A helical minibinder against bacterial hypoxanthine phosphoribosyltransferase

The binder covers a surface of two chemical characters on bacterial hypoxanthine phosphoribosyltransferase, an enzyme of purine salvage. One part, formed by a loop and a neighbouring helix, is rich in acidic side chains. The other offers leucine and aromatic side chains where a second helix leads into a strand.

Target sequence: MLEKTHKILYSRERIASEIKRIGQEITRDFQGQEVMLVGVLKGSFLFIADLVREIELPTVIDFVRLASYGSGTQTSGIIEFRKELEMPIRDRNVIIVEDIVDSGYTLECLYNKLLHHQPKSLKICTLIDKTARREVEIEADYVGITMDDGFIIGYGLDHDERYRNLPDIHVVEDA

Starting binder sequence: DDDDDDDDRRRRRRGGNMTPEERRIEQQLSVLRPMARIVRKLIAKADDEDQEEFRKIFRAIRDIMFELYKELTALQQ

A model of the two together, with the target as the first chain:
Amino acid sequence: MLEKTHKILYSRERIASEIKRIGQEITRDFQGQEVMLVGVLKGSFLFIADLVREIELPTVIDFVRLASYGSGTQTSGIIEFRKELEMPIRDRNVIIVEDIVDSGYTLECLYNKLLHHQPKSLKICTLIDKTARREVEIEADYVGITMDDGFIIGYGLDHDERYRNLPDIHVVEDA
Amino acid sequence: DDDDDDDDRRRRRRGGNMTPEERRIEQQLSVLRPMARIVRKLIAKADDEDQEEFRKIFRAIRDIMFELYKELTALQQ
Repeated sequence: MLEKTHKILYSRERIASEIKRIGQEITRDFQGQEVMLVGVLKGSFLFIADLVREIELPTVIDFVRLASYGSGTQTSGIIEFRKELEMPIRDRNVIIVEDIVDSGYTLECLYNKLLHHQPKSLKICTLIDKTARREVEIEADYVGITMDDGFIIGYGLDHDERYRNLPDIHVVEDA
Repeated sequence: DDDDDDDDRRRRRRGGNMTPEERRIEQQLSVLRPMARIVRKLIAKADDEDQEEFRKIFRAIRDIMFELYKELTALQQ
């Protein structure tokens, strides 16, 4: 149970409007083509569910789940999958869908891993971009909301597997 | 890369540092990455009309980077 207070930082209405904007951008960029969304479980599950319905293109969905390494201290650049893709990505327009990017390390590793499978294009979409914590040189192609720093929960983001079901994104206040 | 020295060429490339071709690609990426970051910051500050123009520029930079990443991956296989 989270002992600290938390309050709404980004309303569900704000989140929905940003997702609509991103969906329109993707629809425009890939007009006449199919896209494949690859959601990074578990946190992206709400974001991808809302995003896919804002993309007016033929769209397929797959998911990965990644093993955690120690918090931002990885030295090898290798990730492990707890769940791998079920569909091949060769010659597909692939968009990685993340809930949040902060250090960027895991996302950079995932990007490079998927690139070896020779997609037609490979882009990154994140709902939240936490730029102050960036440790690697990775940039998202589609960004919902940019923020500096803060411990956030809700809309798929968790603390100890809890609070993912909050409809808004909340900031947790320091003790 | 199919002649009698093919194993020796693979060992040199896999066991050493980047080839000159790989190094040139990394040098191009080292310029494009900060350019992409700068344009992203411009998007965040721009009004609606300028945002669309800066997003087009950002996309072009990212498309170039993607082609360079593809080339780099092909050289390393």

The 77-residue binder has a highly charged N-terminal tail and two helices. At the start, its first helix presents Arg33, Arg37 and Arg40 to the target's acidic loop, which runs from Glu137 to Val143. On its second helix, Glu52, Arg55, Arg59, Arg62 and Asp63 form salt bridges with target Arg28, Glu25, Asp29, Asp141 and Lys123, respectively. Further along, binder Phe66, Tyr69 and Thr73 cover the patch around target Tyr111, Leu115 and His116.

All structures and changes in binding described here are computed, and none has been confirmed by measurement. Each design is made from the best one so far, called the reference, and is compared with it.

1. Binding after Arg33Tyr is predicted to be stronger. On the binder's first helix, the arginine rests against target Glu137 without forming a salt bridge, whereas the tyrosine lies along Glu137, Ile138 and Glu139. A broad ring probably covers this stretch of loop better than an unpaired charge. Binder Arg40 also gains a salt bridge to target Glu139, and the design becomes the reference.

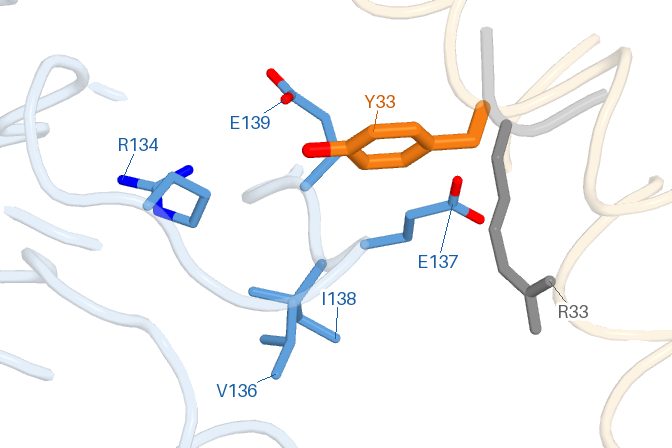
Arg33Tyr, with the old side chain in gray, the new one in orange, and target residues including Glu137, Ile138 and Glu139 in blue. The close-ups each come from a single predicted structure, whose polar contacts are dashed; the text goes by what most predictions agree on, which may be fewer bonds.

2. In terms of predicted binding, Arg40Tyr with Gln77Met is a large step backward from the reference. Binder Arg40 pairs with target Glu139, donates a hydrogen bond to the backbone of Ala140 and leans on Val143, while the binder's terminal Gln77 meets target His116. The variant cannot be placed reliably, so its contacts are unknown. Losing the arginine's charge beside an acidic loop is a plausible cause, although the two replacements are not separated.

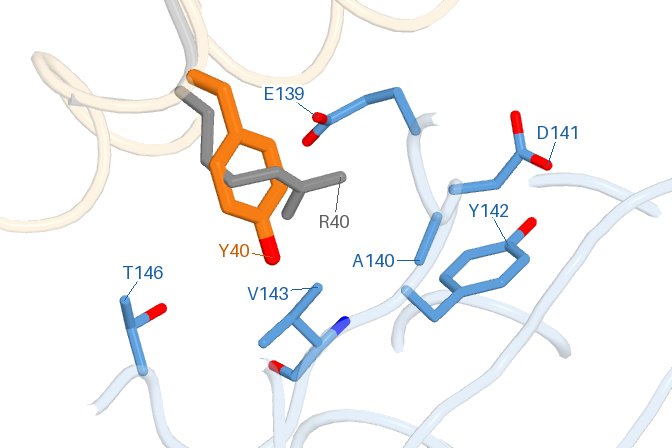
Arg40Tyr, superimposed on the earlier pose, beside target Glu139, Ala140 and Val143.

3. For the variant combining Arg59Leu and Thr73Ser, the computed result is a loss of binding relative to the reference. Both positions lie on the second helix, and the binder adopts a different pose. Residue 59 gives up its salt bridge to target Asp29 and, as leucine, lies against Glu139 and Asp141, whose charges it cannot balance. Residue 73 exchanges packing on target His116 for a glancing contact with Gln118. Either change may contribute.

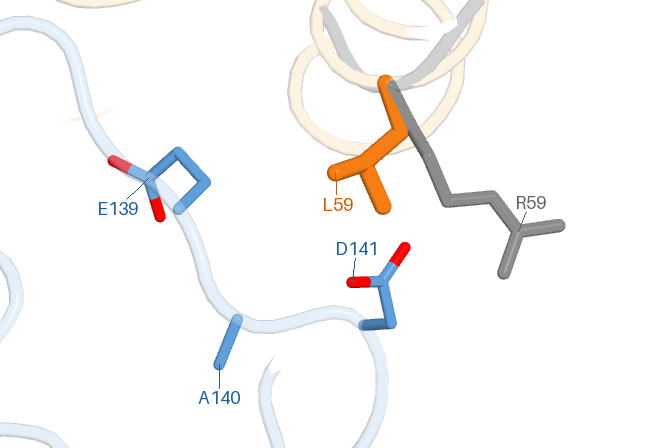
Arg59Leu near target Glu139, Ala140 and Asp141, with the old binder overlaid on the new pose.

4. With Asp6Val and Phe58Arg, predicted binding goes up. Tail residue 6 has no lasting contact in either form. On the second helix, residue 58 moves from target Glu139 and Asp141 to Val143 as the pose shifts. Binder Ala36 now meets target Glu139, and binder Arg55 packs against target Arg21, while binder Arg40 reaches target Thr131 but loses its backbone hydrogen bond. A more positive binder may suit the acidic surface, although Arg58 forms no salt bridge and neither replacement can be credited alone. Both are carried forward.

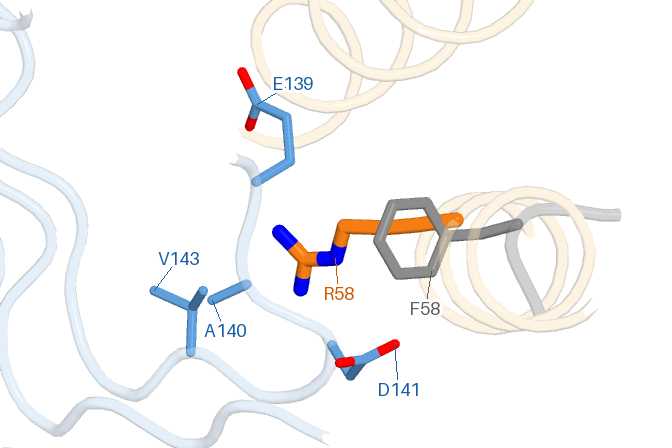
Phe58Arg beside target Glu139, Ala140, Asp141 and Val143.

5. Once Arg55Glu is in the sequence, affinity is expected to be far lower. Arg55, on the binder's second helix, lies against target Arg21 despite their like charges, so reversing its charge might seem helpful. However, the variant yields no dependable pose. Target Glu25, the partner of Arg55 in the starting design, is also nearby, as is Asp141, and this wider acidic environment may matter more than a single positive neighbour.

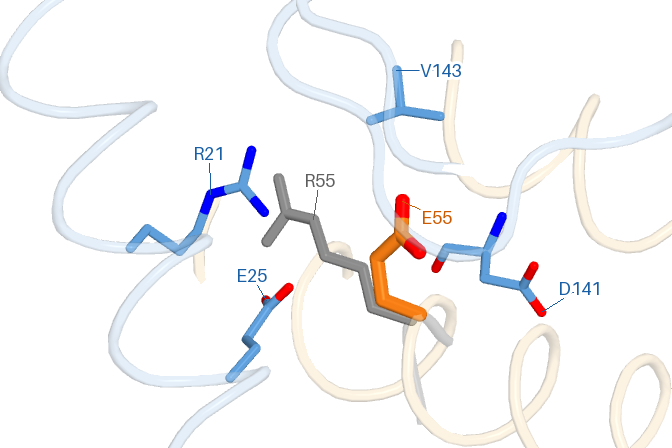
Arg55Glu, placed on the earlier pose, with target Arg21, Glu25 and Asp141.

6. Binding after Asp3Glu is modelled as stronger. The replacement lengthens a tail side chain while keeping its charge, and neither form holds on to the target. The only new contact is elsewhere, between binder Arg59 and target Asp141, so the contacts offer no direct explanation. Glu3 enters the reference.

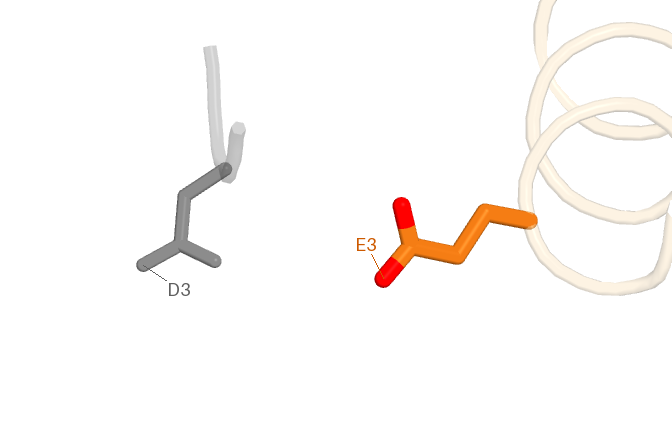
Asp3Glu, with the old binder overlaid on the new pose and no target residue near enough to draw.

7. In terms of computed binding, the combination of Ile43Val, Arg58Ile and Lys70Met is an improvement over the reference. Residue 43, on the first helix, stays out of the interface. Residue 58 leaves target Val143 and only brushes Glu139 and Ala140. On the second helix, Lys70 has no stable partner, but methionine settles against target Leu115 and Gln118, plausibly extending the nonpolar contact around binder Phe66. Binder Arg40 also leaves target Thr131 and recovers its hydrogen bond to Ala140 and its contact with Val143. The individual contributions are unresolved, and all three replacements are kept.

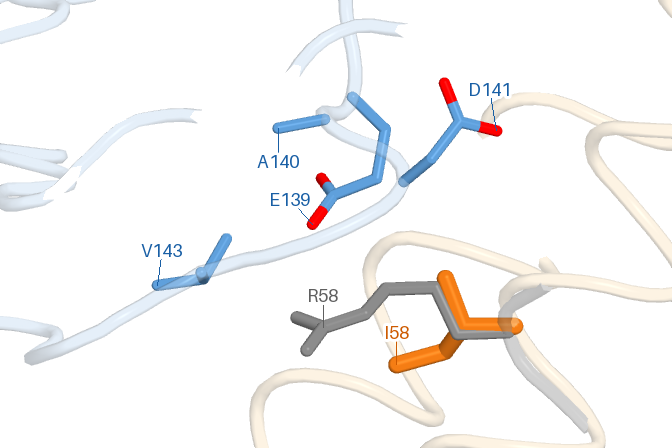
Arg58Ile with target Glu139, Ala140, Asp141 and Val143.

8. For the variant carrying Arg11Lys and Arg55Phe, the prediction is a large loss of binding relative to the reference. Tail residue 11 remains free of the target. Phenylalanine at 55 abandons target Arg21 for Val143, while binder Arg59 loses its packing against target Asp29 and gains a hydrogen bond to the backbone of Asp141. Together with design 5, this suggests that position 55 needs a long, positive side chain, although an effect of Lys11 is not excluded.

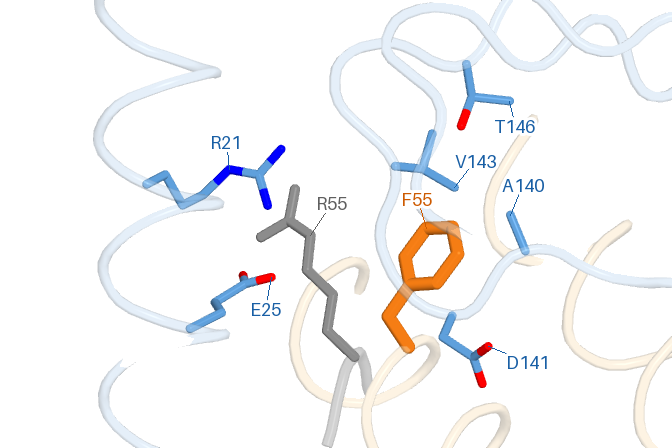
Arg55Phe among target residues including Arg21, Glu25 and Val143.

9. With Asp7Glu, predicted binding stays about where it is. The aspartate, in the binder's tail, grazes the target loop from Gln74 to Gly77, and the glutamate makes no persistent contact. That fleeting interaction appears to contribute little, and the reference is retained.

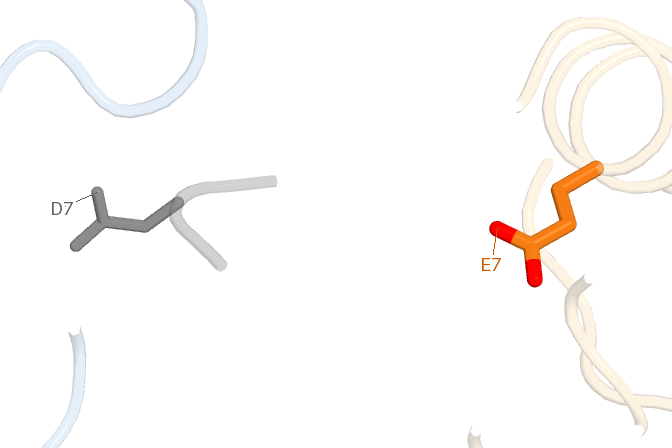
Asp7Glu, with the old binder superimposed on the new pose and no target residue in range.

10. Once Asp7His and Arg10Met are in the sequence, affinity is expected to be essentially unchanged. Histidine loses the faint contact of binder Asp7 with the target loop, and residue 10 is unengaged before and after. Removing these opposite tail charges together seems to be tolerated, but neither replacement is adopted.

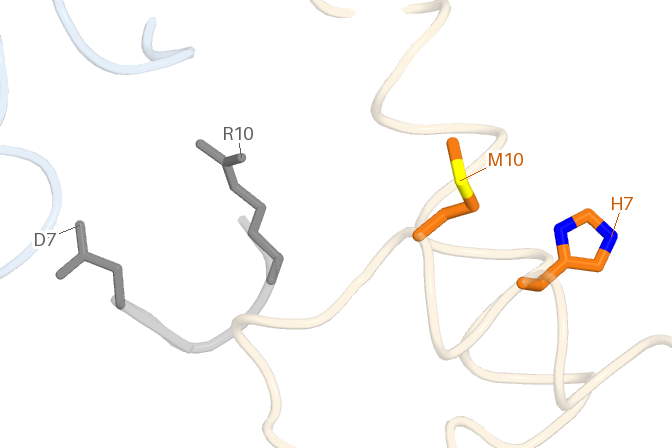
Asp7His and Arg10Met, with the old binder laid over the new pose and no target residue close enough to show.

11. Binding after Arg37Lys is predicted to be about the same. From the first helix, both side chains only skim target Glu139. Lysine preserves the positive charge, and so marginal a contact probably makes little use of arginine's additional hydrogen-bond donors. The reference keeps Arg37.

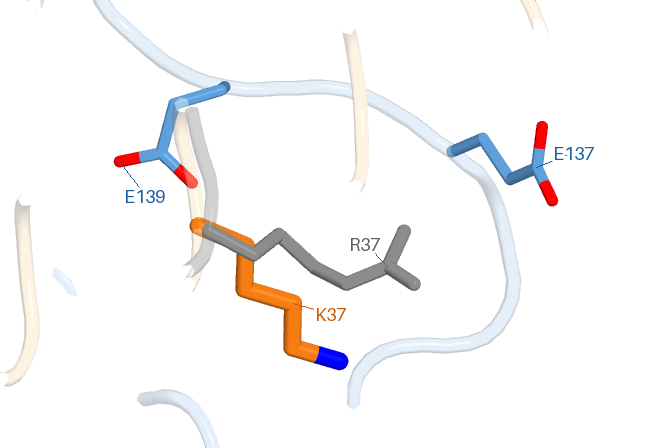
Arg37Lys beside target Glu137 and Glu139.

12. In terms of modelled binding, the set of Arg10Met, Pro34Arg and Gln76Ile is a large step backward. These positions lie in the tail, first helix and second helix, respectively, and none engages the target steadily in either design, yet the binder takes a different pose. Direct contacts do not explain the loss. Proline constrains the backbone, so its removal might reshape the helix beside binder Tyr33, but this remains conjecture.

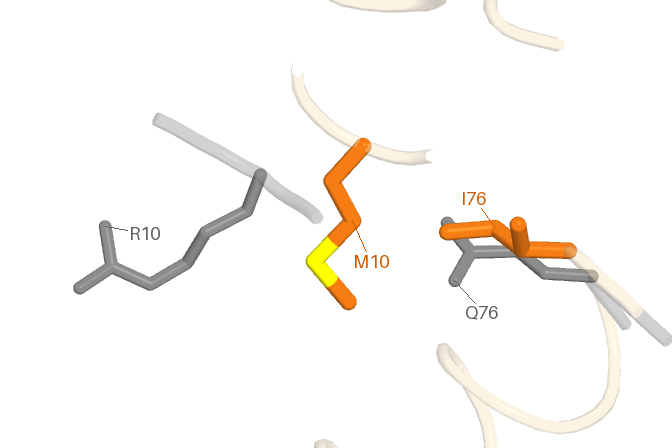
Arg10Met and Gln76Ile, with the old binder overlaid on the new pose and no target residue nearby.

13. For the variant with Arg9Glu, Arg59Met and Tyr69Lys, the computed result is a loss of binding. Tail residue 9 has no regular partner, and lysine at 69 still lies against target Tyr111 and Leu115, though without an aromatic face. In the reference, binder Arg59 forms salt bridges with target Glu25 and Asp29 and also contacts Asp141 and Tyr142. Methionine retains only packing against Asp29, and binder Arg55 turns from target Arg21 to pair with Glu25. As in design 3, a neutral side chain at 59 seems poorly suited to this acidic site, although neither design isolates it.

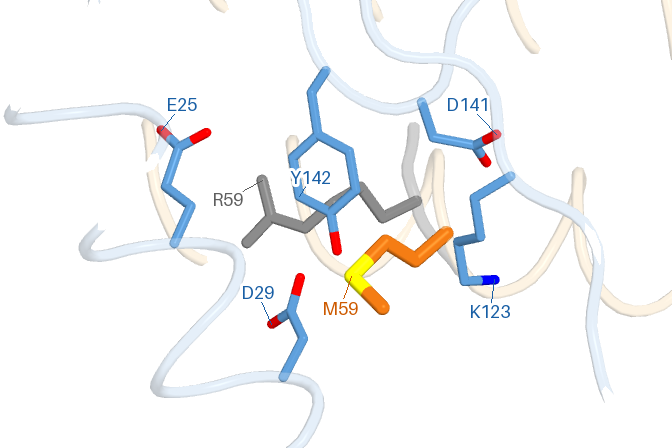
Arg59Met with target Glu25, Asp29, Lys123, Asp141 and Tyr142.

14. With Asp7His, Gln27Arg and Ser30Gly, predicted binding holds roughly level. The tail again loses its light touch on the target, and positions 27 and 30 of the first helix remain outside the interface. Even glycine, which tends to destabilize helices, is tolerated in this combination. The reference stands.

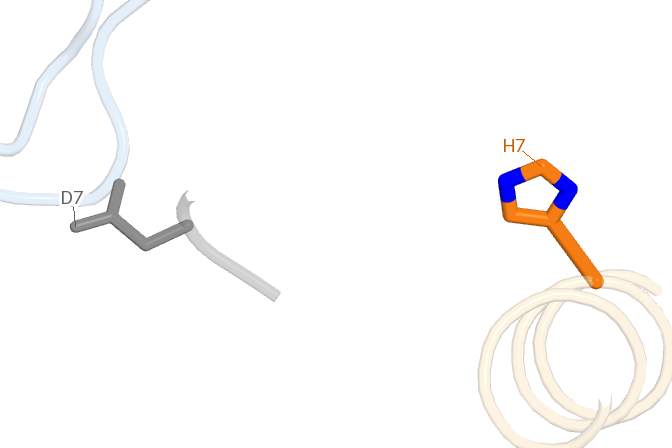
Asp7His, with the old binder superimposed on the new pose and no target residue within drawing distance.

15. Once Thr73Ala is in the sequence, expected affinity is about the same. Near the end of the second helix, threonine rests on target His116, which the shorter alanine scarcely reaches. This contact therefore seems dispensable, which points toward Arg59Leu as the likelier cause of the loss in design 3, although serine itself is not tested alone. Thr73 remains in the reference.

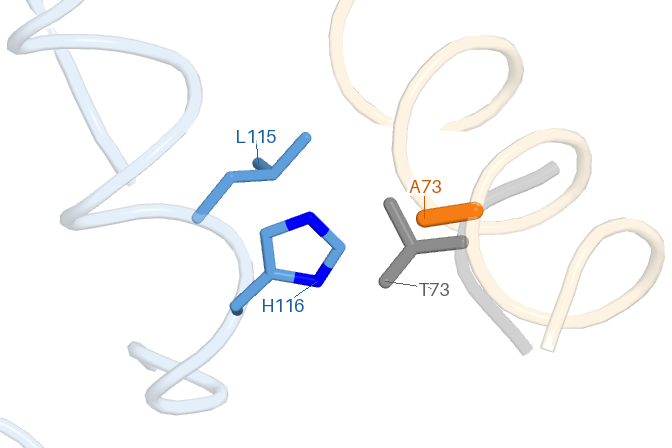
Thr73Ala next to target Leu115 and His116.

16. Binding after Arg10Met alone is computed to be much the same. Neither side chain at this tail position maintains contact with the target, and the replacement is not kept. The result implies that the loss in design 12 involves Pro34Arg, Gln76Ile or the combination of replacements.

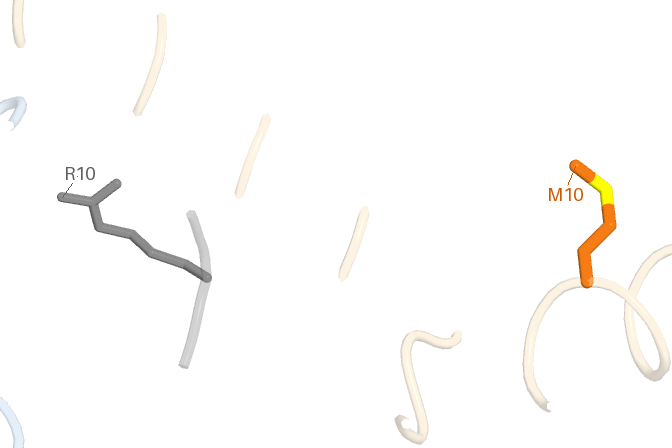
Arg10Met, with the old binder laid over the new pose and no target residue in range.

17. In terms of predicted binding, Arg10Met with Glu52Asp is neither a gain nor a loss. Residue 10 is again unengaged. On the second helix, Glu52 by now makes only slight contact with target Arg28, and the shorter aspartate sits near the like charge of target Glu25. Binder Gln77 meanwhile gains contact with target His116. These effects may be small or may cancel, and the reference is unchanged.

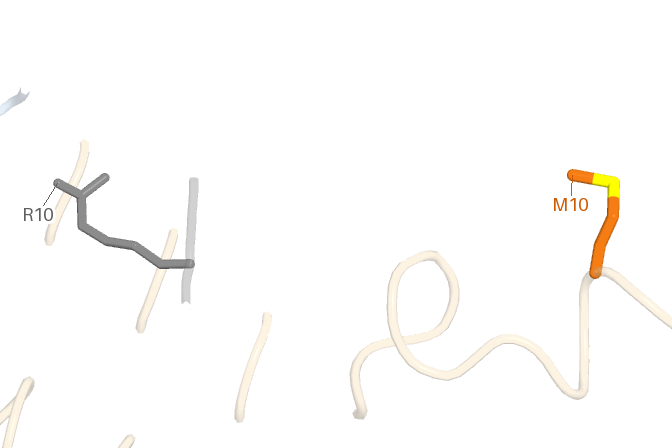
Arg10Met in this design, with the old binder overlaid on the new pose and no target residue near enough to appear.

The best design overall is design 7, which differs from the start by Asp3Glu, Asp6Val, Arg33Tyr, Ile43Val, Phe58Ile and Lys70Met. It is predicted to bind far better than the starting design, and its interface is modelled with confidence.

Final binder sequence: DDEDDVDDRRRRRRGGNMTPEERRIEQQLSVLYPMARIVRKLVAKADDEDQEEFRKIIRAIRDIMFELYMELTALQQ

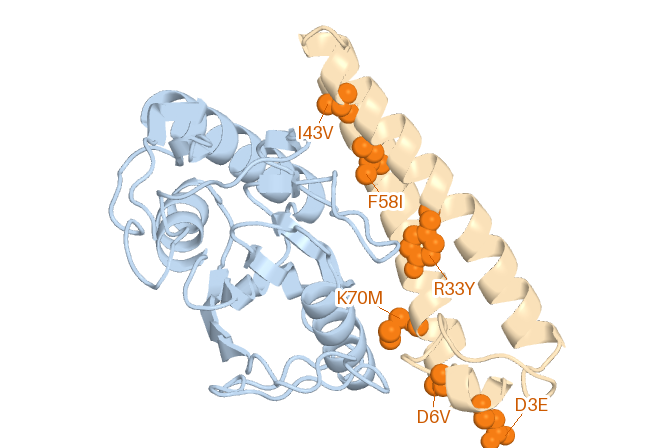
The final complex, with the target in pale blue, the binder in pale orange and the side chains that differ from the start as orange spheres.

Over the target's acidic surface, the predictions favor arginines: binder Arg40 against target Glu139 and the Ala140 backbone, binder Arg59 against Glu25 and Asp29, and binder Arg62 against Asp141 and the Glu139 backbone. Binder Asp63 supplies the opposite charge for target Lys123. Arginine is also preferred at 55 despite the nearby target Arg21, whereas position 33 does better with tyrosine against target Glu137, and the small Ala36 fits against Glu139. Around target Leu115, the favored design places large aromatic or nonpolar side chains, namely Phe66, Tyr69 and Met70. The roles of binder positions 36, 62, 63 and 66 rest on modelled contacts alone, since none is varied.

The predictions leave latitude at binder positions 7, 10, 37 and 73, but designs 6 and 12 show that residues outside the interface can still matter. They argue most directly against a negative charge at 55 and, on the evidence of combined replacements, against trading the arginines at 40, 55 or 59 for aromatic or aliphatic side chains.